Mutating a minibinder against a Bacillota thioredoxin family protein

Target, a thioredoxin family protein from unclassified Bacillota (possibly one domain of it): MKELKLFYLPFCPYCNKAKDYLDELMKDDRYSSISIRWIHEGKEKELADAHDYYLVPTFYDGDKKLHEGAVNKSQVRNILDSLIKI

Starting design, a 77-residue minibinder: NLKIEKALEEYRQYIIDYVRENGIEPSEENVEIELEELRKALESKVASGEKSIEEVLREEREVLPGEIERIKKAANQ

The predicted pose of the binder on its target:
Amino acid sequence: MKELKLFYLPFCPYCNKAKDYLDELMKDDRYSSISIRWIHEGKEKELADAHDYYLVPTFYDGDKKLHEGAVNKSQVRNILDSLIKI
Amino acid sequence: NLKIEKALEEYRQYIIDYVRENGIEPSEENVEIELEELRKALESKVASGEKSIEEVLREEREVLPGEIERIKKAANQ
């Protein structure tokens, strides 16, 4: 099981877009081993502050930042692909 | 808890108004996400006796401007 951490805020346009892209892309069974952890940066401020980022949405694999800021569907797909590769 | 439910409904209107005043669409989905996170905080801190309902709500109102500024920055990417 691979965990994708996603730091976000409600009302953030690109965070909402990321959710829409993930909802669609995660229908593909090749991503079935991926678990998405949505982290509200305002409510989990100590956890968010422990990561070095400035813009939302931001994607992490453990401590490795995969993407920060505005995102399109192709970039989200590439992020998911990177998690299922060894 | 009926007191927590009343507090959440009062804050719902507050956040809708605040977000709208800042040029952001107060979508129902995002309002519900924010309220559910606030409910978790209320239930935890009030049940433990750490804070009153009024203290938790005051703190939420105090942090909201900073969160809105971050949302605006994210929207302008």
């Amino acid at each position: 099981m691979k965990e994708l951490k996603l730091f976000y805020l409600p009302f953030c346009p690109y965070c909402n877009k990321a959710k829409d892209y993930l909802d669609e892309l995660m229908k593909d069974d090749r991503y079935s081993s991926i678990s998405i952890r949505w982290i509200h940066e305002g409510k989990e401020k100590e956890l968010a502050d422990a990561h070095d980022y400035y813009l939302v949405p931001t994607f992490y694999d453990g401590d490795k930042k995969l993407h920060e800021g505005a995102v399109n569907k192709s970039q989200v797909r590439n992020i998911l692909d990177s998690l299922i590769k060894i | 808890n009926l007191k927590i439910e009343k507090a959440l409904e009062e804050y719902r209107q507050y956040i809708i108004d605040y977000v709208r005043e800042n040029g952001i669409e107060p979508s129902e989905e995002n309002v519900e996400i924010e309220l559910e996170e606030l409910r978790k905080a209320l239930e935890s801190k009030v049940a433990s006796g750490e804070k009153s309902i009024e203290e938790v709500l005051r703190e939420e109102r105090e942090v909201l401007p900073g969160e809105i500024e971050r949302i605006k920055k994210a929207a302008n990417q």

The site centers on the target loop from Leu9 to Cys12 and the helix after it (Pro13, Tyr14, Asn16, Lys19). On one flank lie the strand residues Tyr8 and His40 and the loop from Glu41 to Lys43. Loops carrying Tyr53 to Val56, Gly69 and Ala70 complete it. All structures and binding effects here are computed, and only experiments could confirm them. Each candidate is compared with the working design, the best so far.

1. Valine 31 to tyrosine with alanine 74 to methionine gives a large predicted loss. In the binder's second helix, Val31 rests against target Phe11, while Ala74 in the third helix only grazes target Cys12, Tyr14 and Val56. Both replacements are bulkier and may crowd the interface, but the candidate has no reliable pose, and neither can be blamed alone.

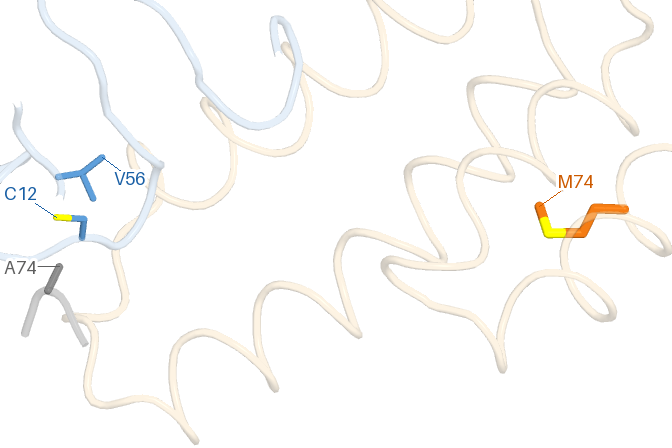
Alanine 74 to methionine, overlaid on the earlier pose near target Cys12 and Val56, with the old side chain gray, the new one orange and target residues blue. Throughout, dashed lines are the polar contacts of just the one model drawn; the discussion ignores those that don't recur across predictions.

2. Valine 31 to tyrosine with glutamate 60 to glycine is expected to hurt badly, and the model cannot place the binder with confidence. Glycine cannot make the salt bridge from binder Glu60 to target Lys43, and may loosen the third helix. Tyr31 is shared with the previous candidate, which makes it suspect without isolating it.

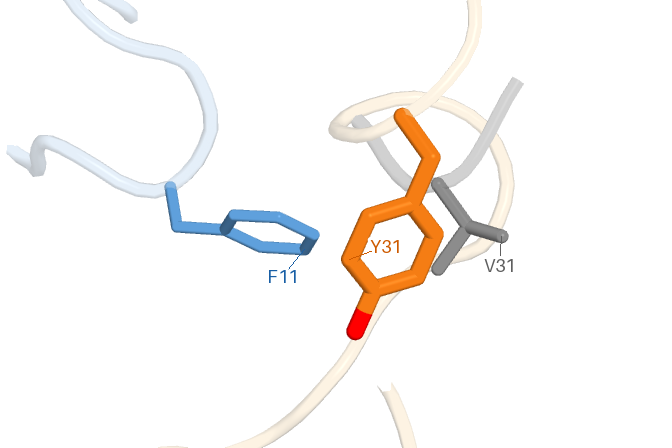
Valine 31 to tyrosine, overlaid on the earlier pose beside target Phe11.

3. Glutamate 34 to aspartate brings a large predicted loss. From the second helix, Glu34 hydrogen-bonds to target His40 and forms a salt bridge with target Lys43. Aspartate keeps the charge but is one carbon shorter, so reach probably matters, though no dependable pose confirms this.

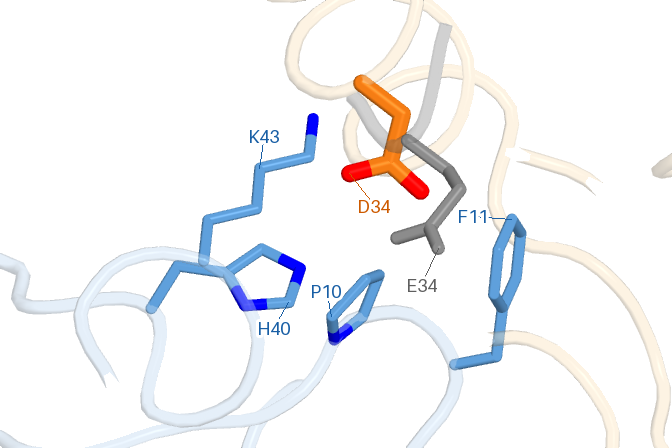
Glutamate 34 to aspartate, with target Pro10, Phe11, His40 and Lys43.

4. Arginine 70 to asparagine with lysine 73 to arginine is expected to hurt greatly. In the third helix, Arg70 forms a salt bridge with target Glu41 and a hydrogen bond to the backbone of target Tyr54, while Lys73 lies against target Leu55. The mutation at 73 preserves charge and the one at 70 removes it. The resulting pose is too uncertain to interpret.

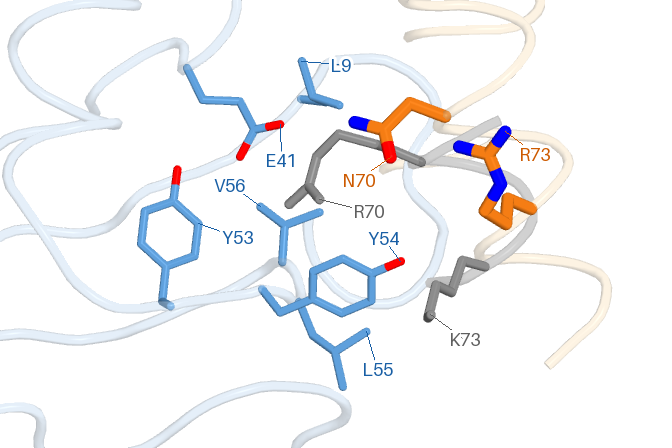
Arginine 70 to asparagine and lysine 73 to arginine, overlaid on the earlier pose near target Glu41, Tyr54 and Leu55.

5. Glutamate 37 to aspartate gives a predicted loss. Glu37, in the second helix, packs against target His40 and Lys43 without a salt bridge. A shorter side chain plausibly offers them too little surface, although this candidate also lacks a trustworthy pose.

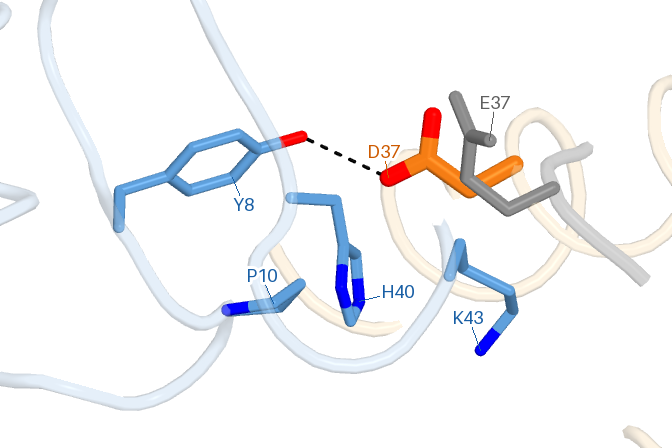
Glutamate 37 to aspartate, with target Tyr8, Pro10, His40 and Lys43.

6. Arginine 70 to asparagine, on its own, produces a large predicted loss and no settled pose. This mutation is therefore damaging without any change at 73. Short, neutral asparagine cannot form the salt bridge to target Glu41 and probably cannot reach the Tyr54 backbone.

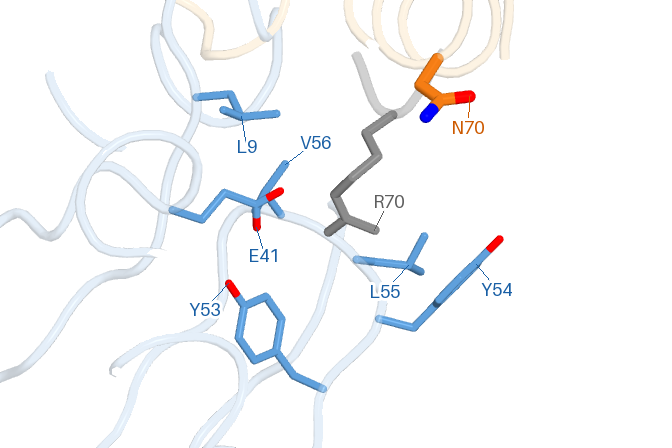
Arginine 70 to asparagine, overlaid on the earlier pose near target Glu41 and Tyr54.

7. Glutamate 37 to histidine is expected to help. His37 meets the same target residues, His40 and Lys43, and its flat ring may cover them better. Nearby, binder Glu34 gains packing on target Pro10 and Phe11 but loses its salt bridge to Lys43, and binder Ile33 leaves target Tyr8. His37 enters the working design.

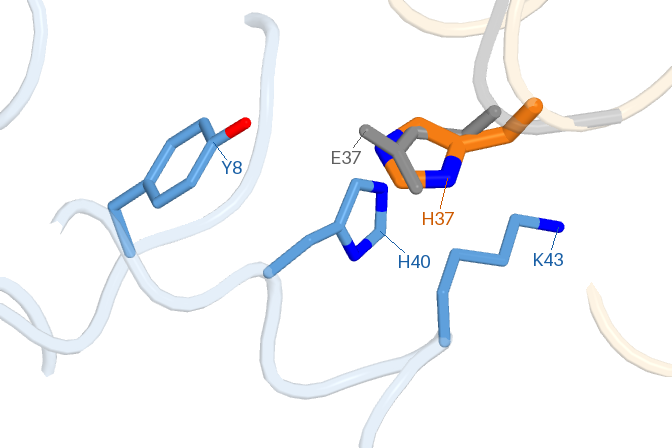
Glutamate 37 to histidine, with target Tyr8, His40 and Lys43.

8. Serine 27 to lysine with glutamate 67 to aspartate yields a large predicted gain. Ser27, in a binder loop, only brushes target Phe11, and lysine adds a similarly faint touch on target Asn16. In the third helix, Asp67 lies against target Leu9 as glutamate did. The salt bridge from binder Glu34 to target Lys43 returns, but these small shifts do not clearly explain the size of the gain or assign the credit. Both mutations carry forward.

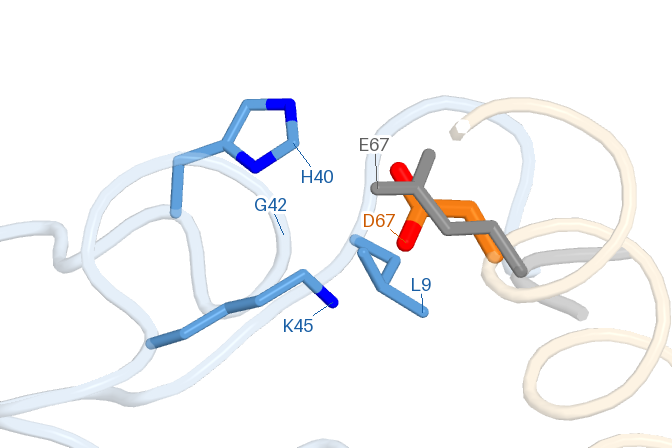
Glutamate 67 to aspartate, with target Leu9, His40, Gly42 and Lys45.

9. Histidine 37 to phenylalanine with valine 63 to isoleucine gives a further predicted gain. Phe37 keeps a ring against target His40 and Lys43, now a nonpolar one. In the third helix, Val63 has no steady target contact, whereas the longer isoleucine reaches target Gly42. Binder Arg70 also gains packing on target Leu9. Either mutation could contribute by burying more nonpolar surface, and both join the working design.

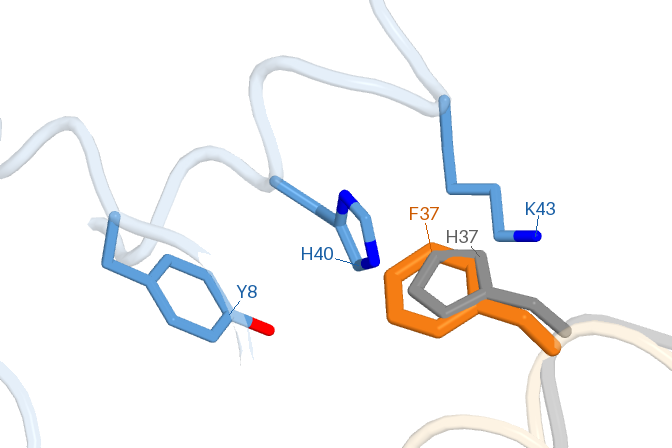
Histidine 37 to phenylalanine, with target Tyr8, His40 and Lys43.

10. Asparagine 30 to leucine with glutamate 34 to aspartate is expected to hurt severely, leaving the pose unresolved. Asn30, in the second helix, packs against target Pro10 and Phe11 and hydrogen-bonds to target Asn16 and the Phe11 backbone. Leucine's side chain cannot make such bonds. However, Asp34 alone already gave a large predicted loss in an earlier background, so leucine's share is unknown.

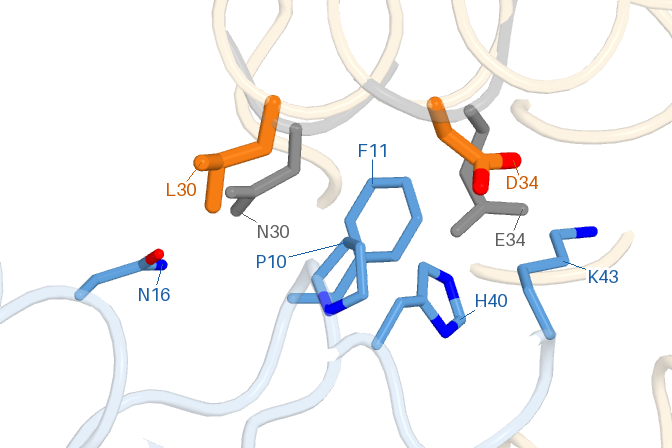
Asparagine 30 to leucine and glutamate 34 to aspartate, overlaid on the earlier pose with target Pro10, Phe11, Asn16, His40 and Lys43.

11. Isoleucine 71 to tryptophan comes out as a large predicted loss. Ile71, in the third helix, sits against target Leu9, Phe11 and Cys12. Tryptophan keeps all three and adds Pro13, and binder Ile33 regains target Tyr8. Yet binder Glu34, Ile63 and Lys73 lose their packing on target Phe11, Gly42 and Leu55, respectively. The big ring may wedge the surfaces apart, touching more locally at the expense of the wider fit.

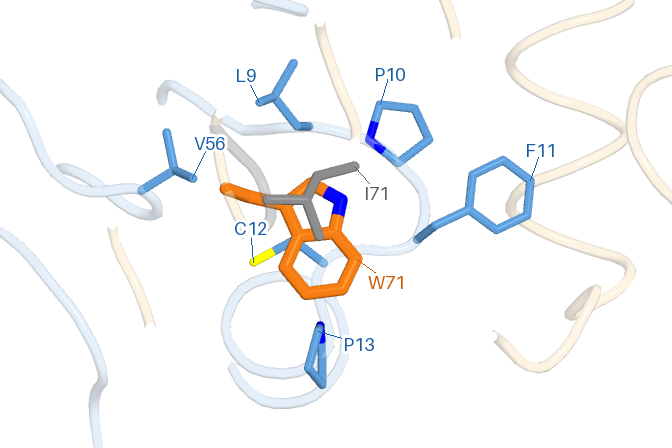
Isoleucine 71 to tryptophan, with target Leu9, Phe11, Cys12 and Pro13.

12. Isoleucine 71 to phenylalanine is also expected to hurt badly, here with no convincing pose. Phenylalanine is hydrophobic too, so the space beside target Leu9, Phe11 and Cys12 appears to select for shape, suiting a compact branched side chain better than a ring.

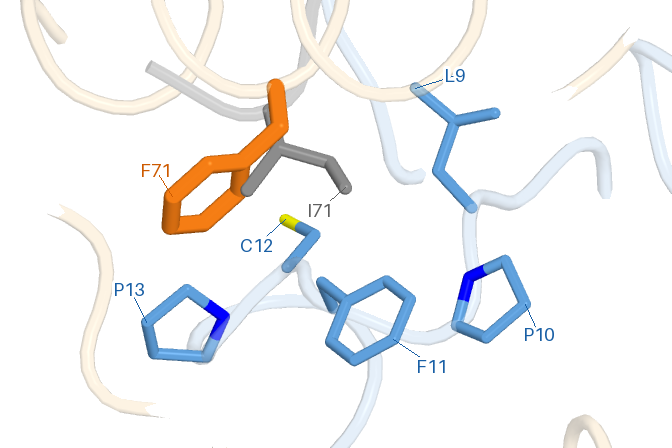
Isoleucine 71 to phenylalanine, with target Leu9, Phe11, Cys12 and Pro13.

13. Isoleucine 24 to leucine with arginine 70 to tryptophan gives a large predicted loss. Binder loop position 24 now only skims target Phe11, with either residue. Trp70 packs on target Leu9 and Tyr54 but gives up the Glu41 salt bridge and the Tyr54 backbone hydrogen bond. Binder Ile63 and Ile68 gain contacts, while Lys73, Ala74 and Ala75 lose target Leu55, Val56 and Pro13. Losing arginine is the likelier cause, though it is not isolated here.

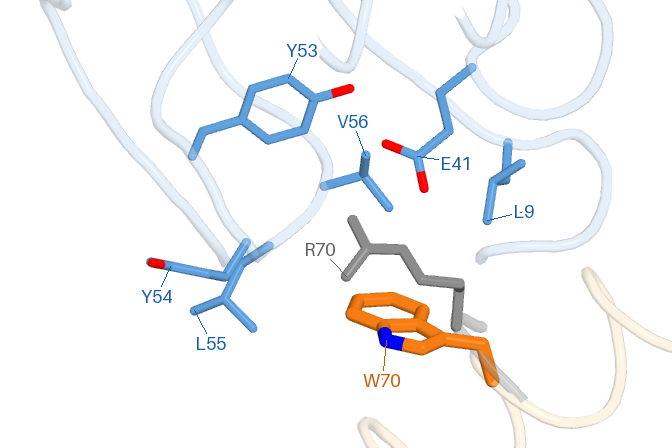
Arginine 70 to tryptophan, with target Leu9, Glu41 and Tyr54.

14. Valine 31 to phenylalanine with isoleucine 71 to leucine is expected to hurt greatly. Phe31 still meets target Phe11, and Leu71 keeps Phe11 and Cys12 but misses Leu9. The pose shifts: binder Asn30 and Glu32 gain backbone hydrogen bonds with target Asn16, but Val19 leaves target Phe11 and Glu29 loses its salt bridge to target Lys19. Either mutation could be disturbing the close fit around Phe11.

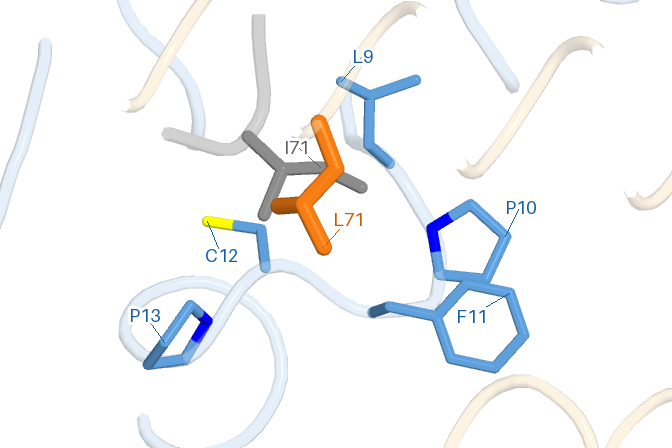
Isoleucine 71 to leucine, with target Leu9, Phe11 and Cys12.

15. Glycine 66 to glutamate leads to a large predicted loss. Gly66, in the third helix, has no steady target contact, and glutamate scarcely reaches target Lys45. The binder nevertheless shifts, bringing its Glu62 onto target Lys43 while its Glu29 parts from target Lys19 and its Asn30 stops packing on target Pro10. The faint new contact does not explain this; the added bulk or charge may be responsible.

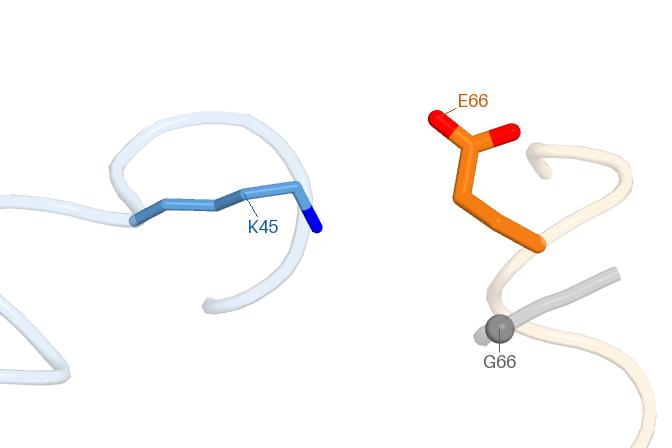
Glycine 66 to glutamate, with target Lys45.

16. Phenylalanine 37 to tyrosine with arginine 70 to valine is expected to hurt. Tyr37 preserves the packing on target His40 and Lys43. Val70 still touches target Leu9 but has neither the Glu41 salt bridge nor the Tyr54 backbone hydrogen bond. This points to position 70, although tyrosine's own effect remains unknown.

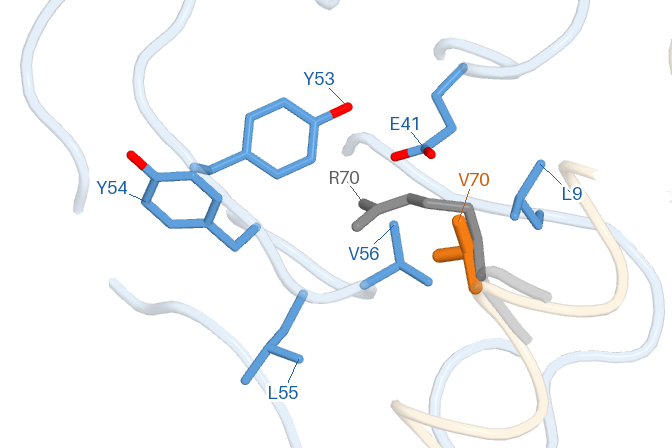
Arginine 70 to valine, with target Leu9, Glu41 and Tyr54.

The best design overall is candidate 9, with a confidently modelled interface and a large predicted gain over the start. It carries serine 27 to lysine, glutamate 37 to phenylalanine, valine 63 to isoleucine and glutamate 67 to aspartate.

Final design: NLKIEKALEEYRQYIIDYVRENGIEPKEENVEIELEFLRKALESKVASGEKSIEEVLREEREILPGDIERIKKAANQ

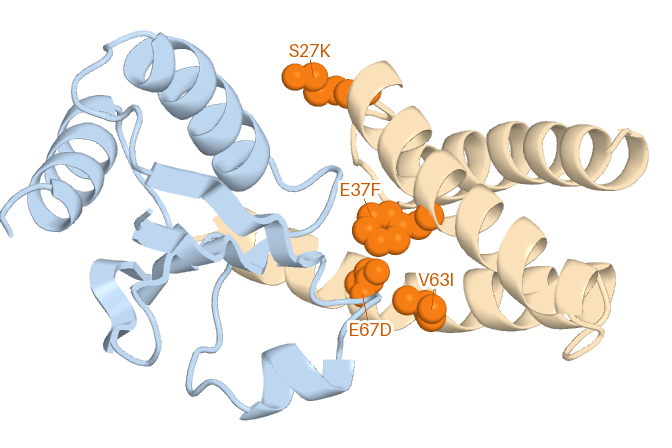
The whole final complex, with the target pale blue, the binder pale orange and the side chains that differ from the start as orange spheres.

For this target, the predictions favor compact hydrophobic side chains around its Phe11, supplied by binder Ile15, Val19, Val31 and Ile71. They also favor long charged residues at two binder positions: glutamate at 34 for target His40 and Lys43, and arginine at 70 for target Glu41 and the Tyr54 backbone. The binder's Asn30, Glu29 and Glu60 add polar links to target Asn16, Lys19 and Lys43, and its Gln77 hydrogen-bonds to the backbone of target Val56 and Ala70, though none is tested alone.

The predicted gains come from the edges of this core: a ring at binder position 37 against target His40 and Lys43, Phe37 together with Ile63, and Lys27 together with Asp67. The predictions argue against aromatic rings at 71 and probably 31, aspartate at 34 or 37, glutamate at 66, and replacing Arg70.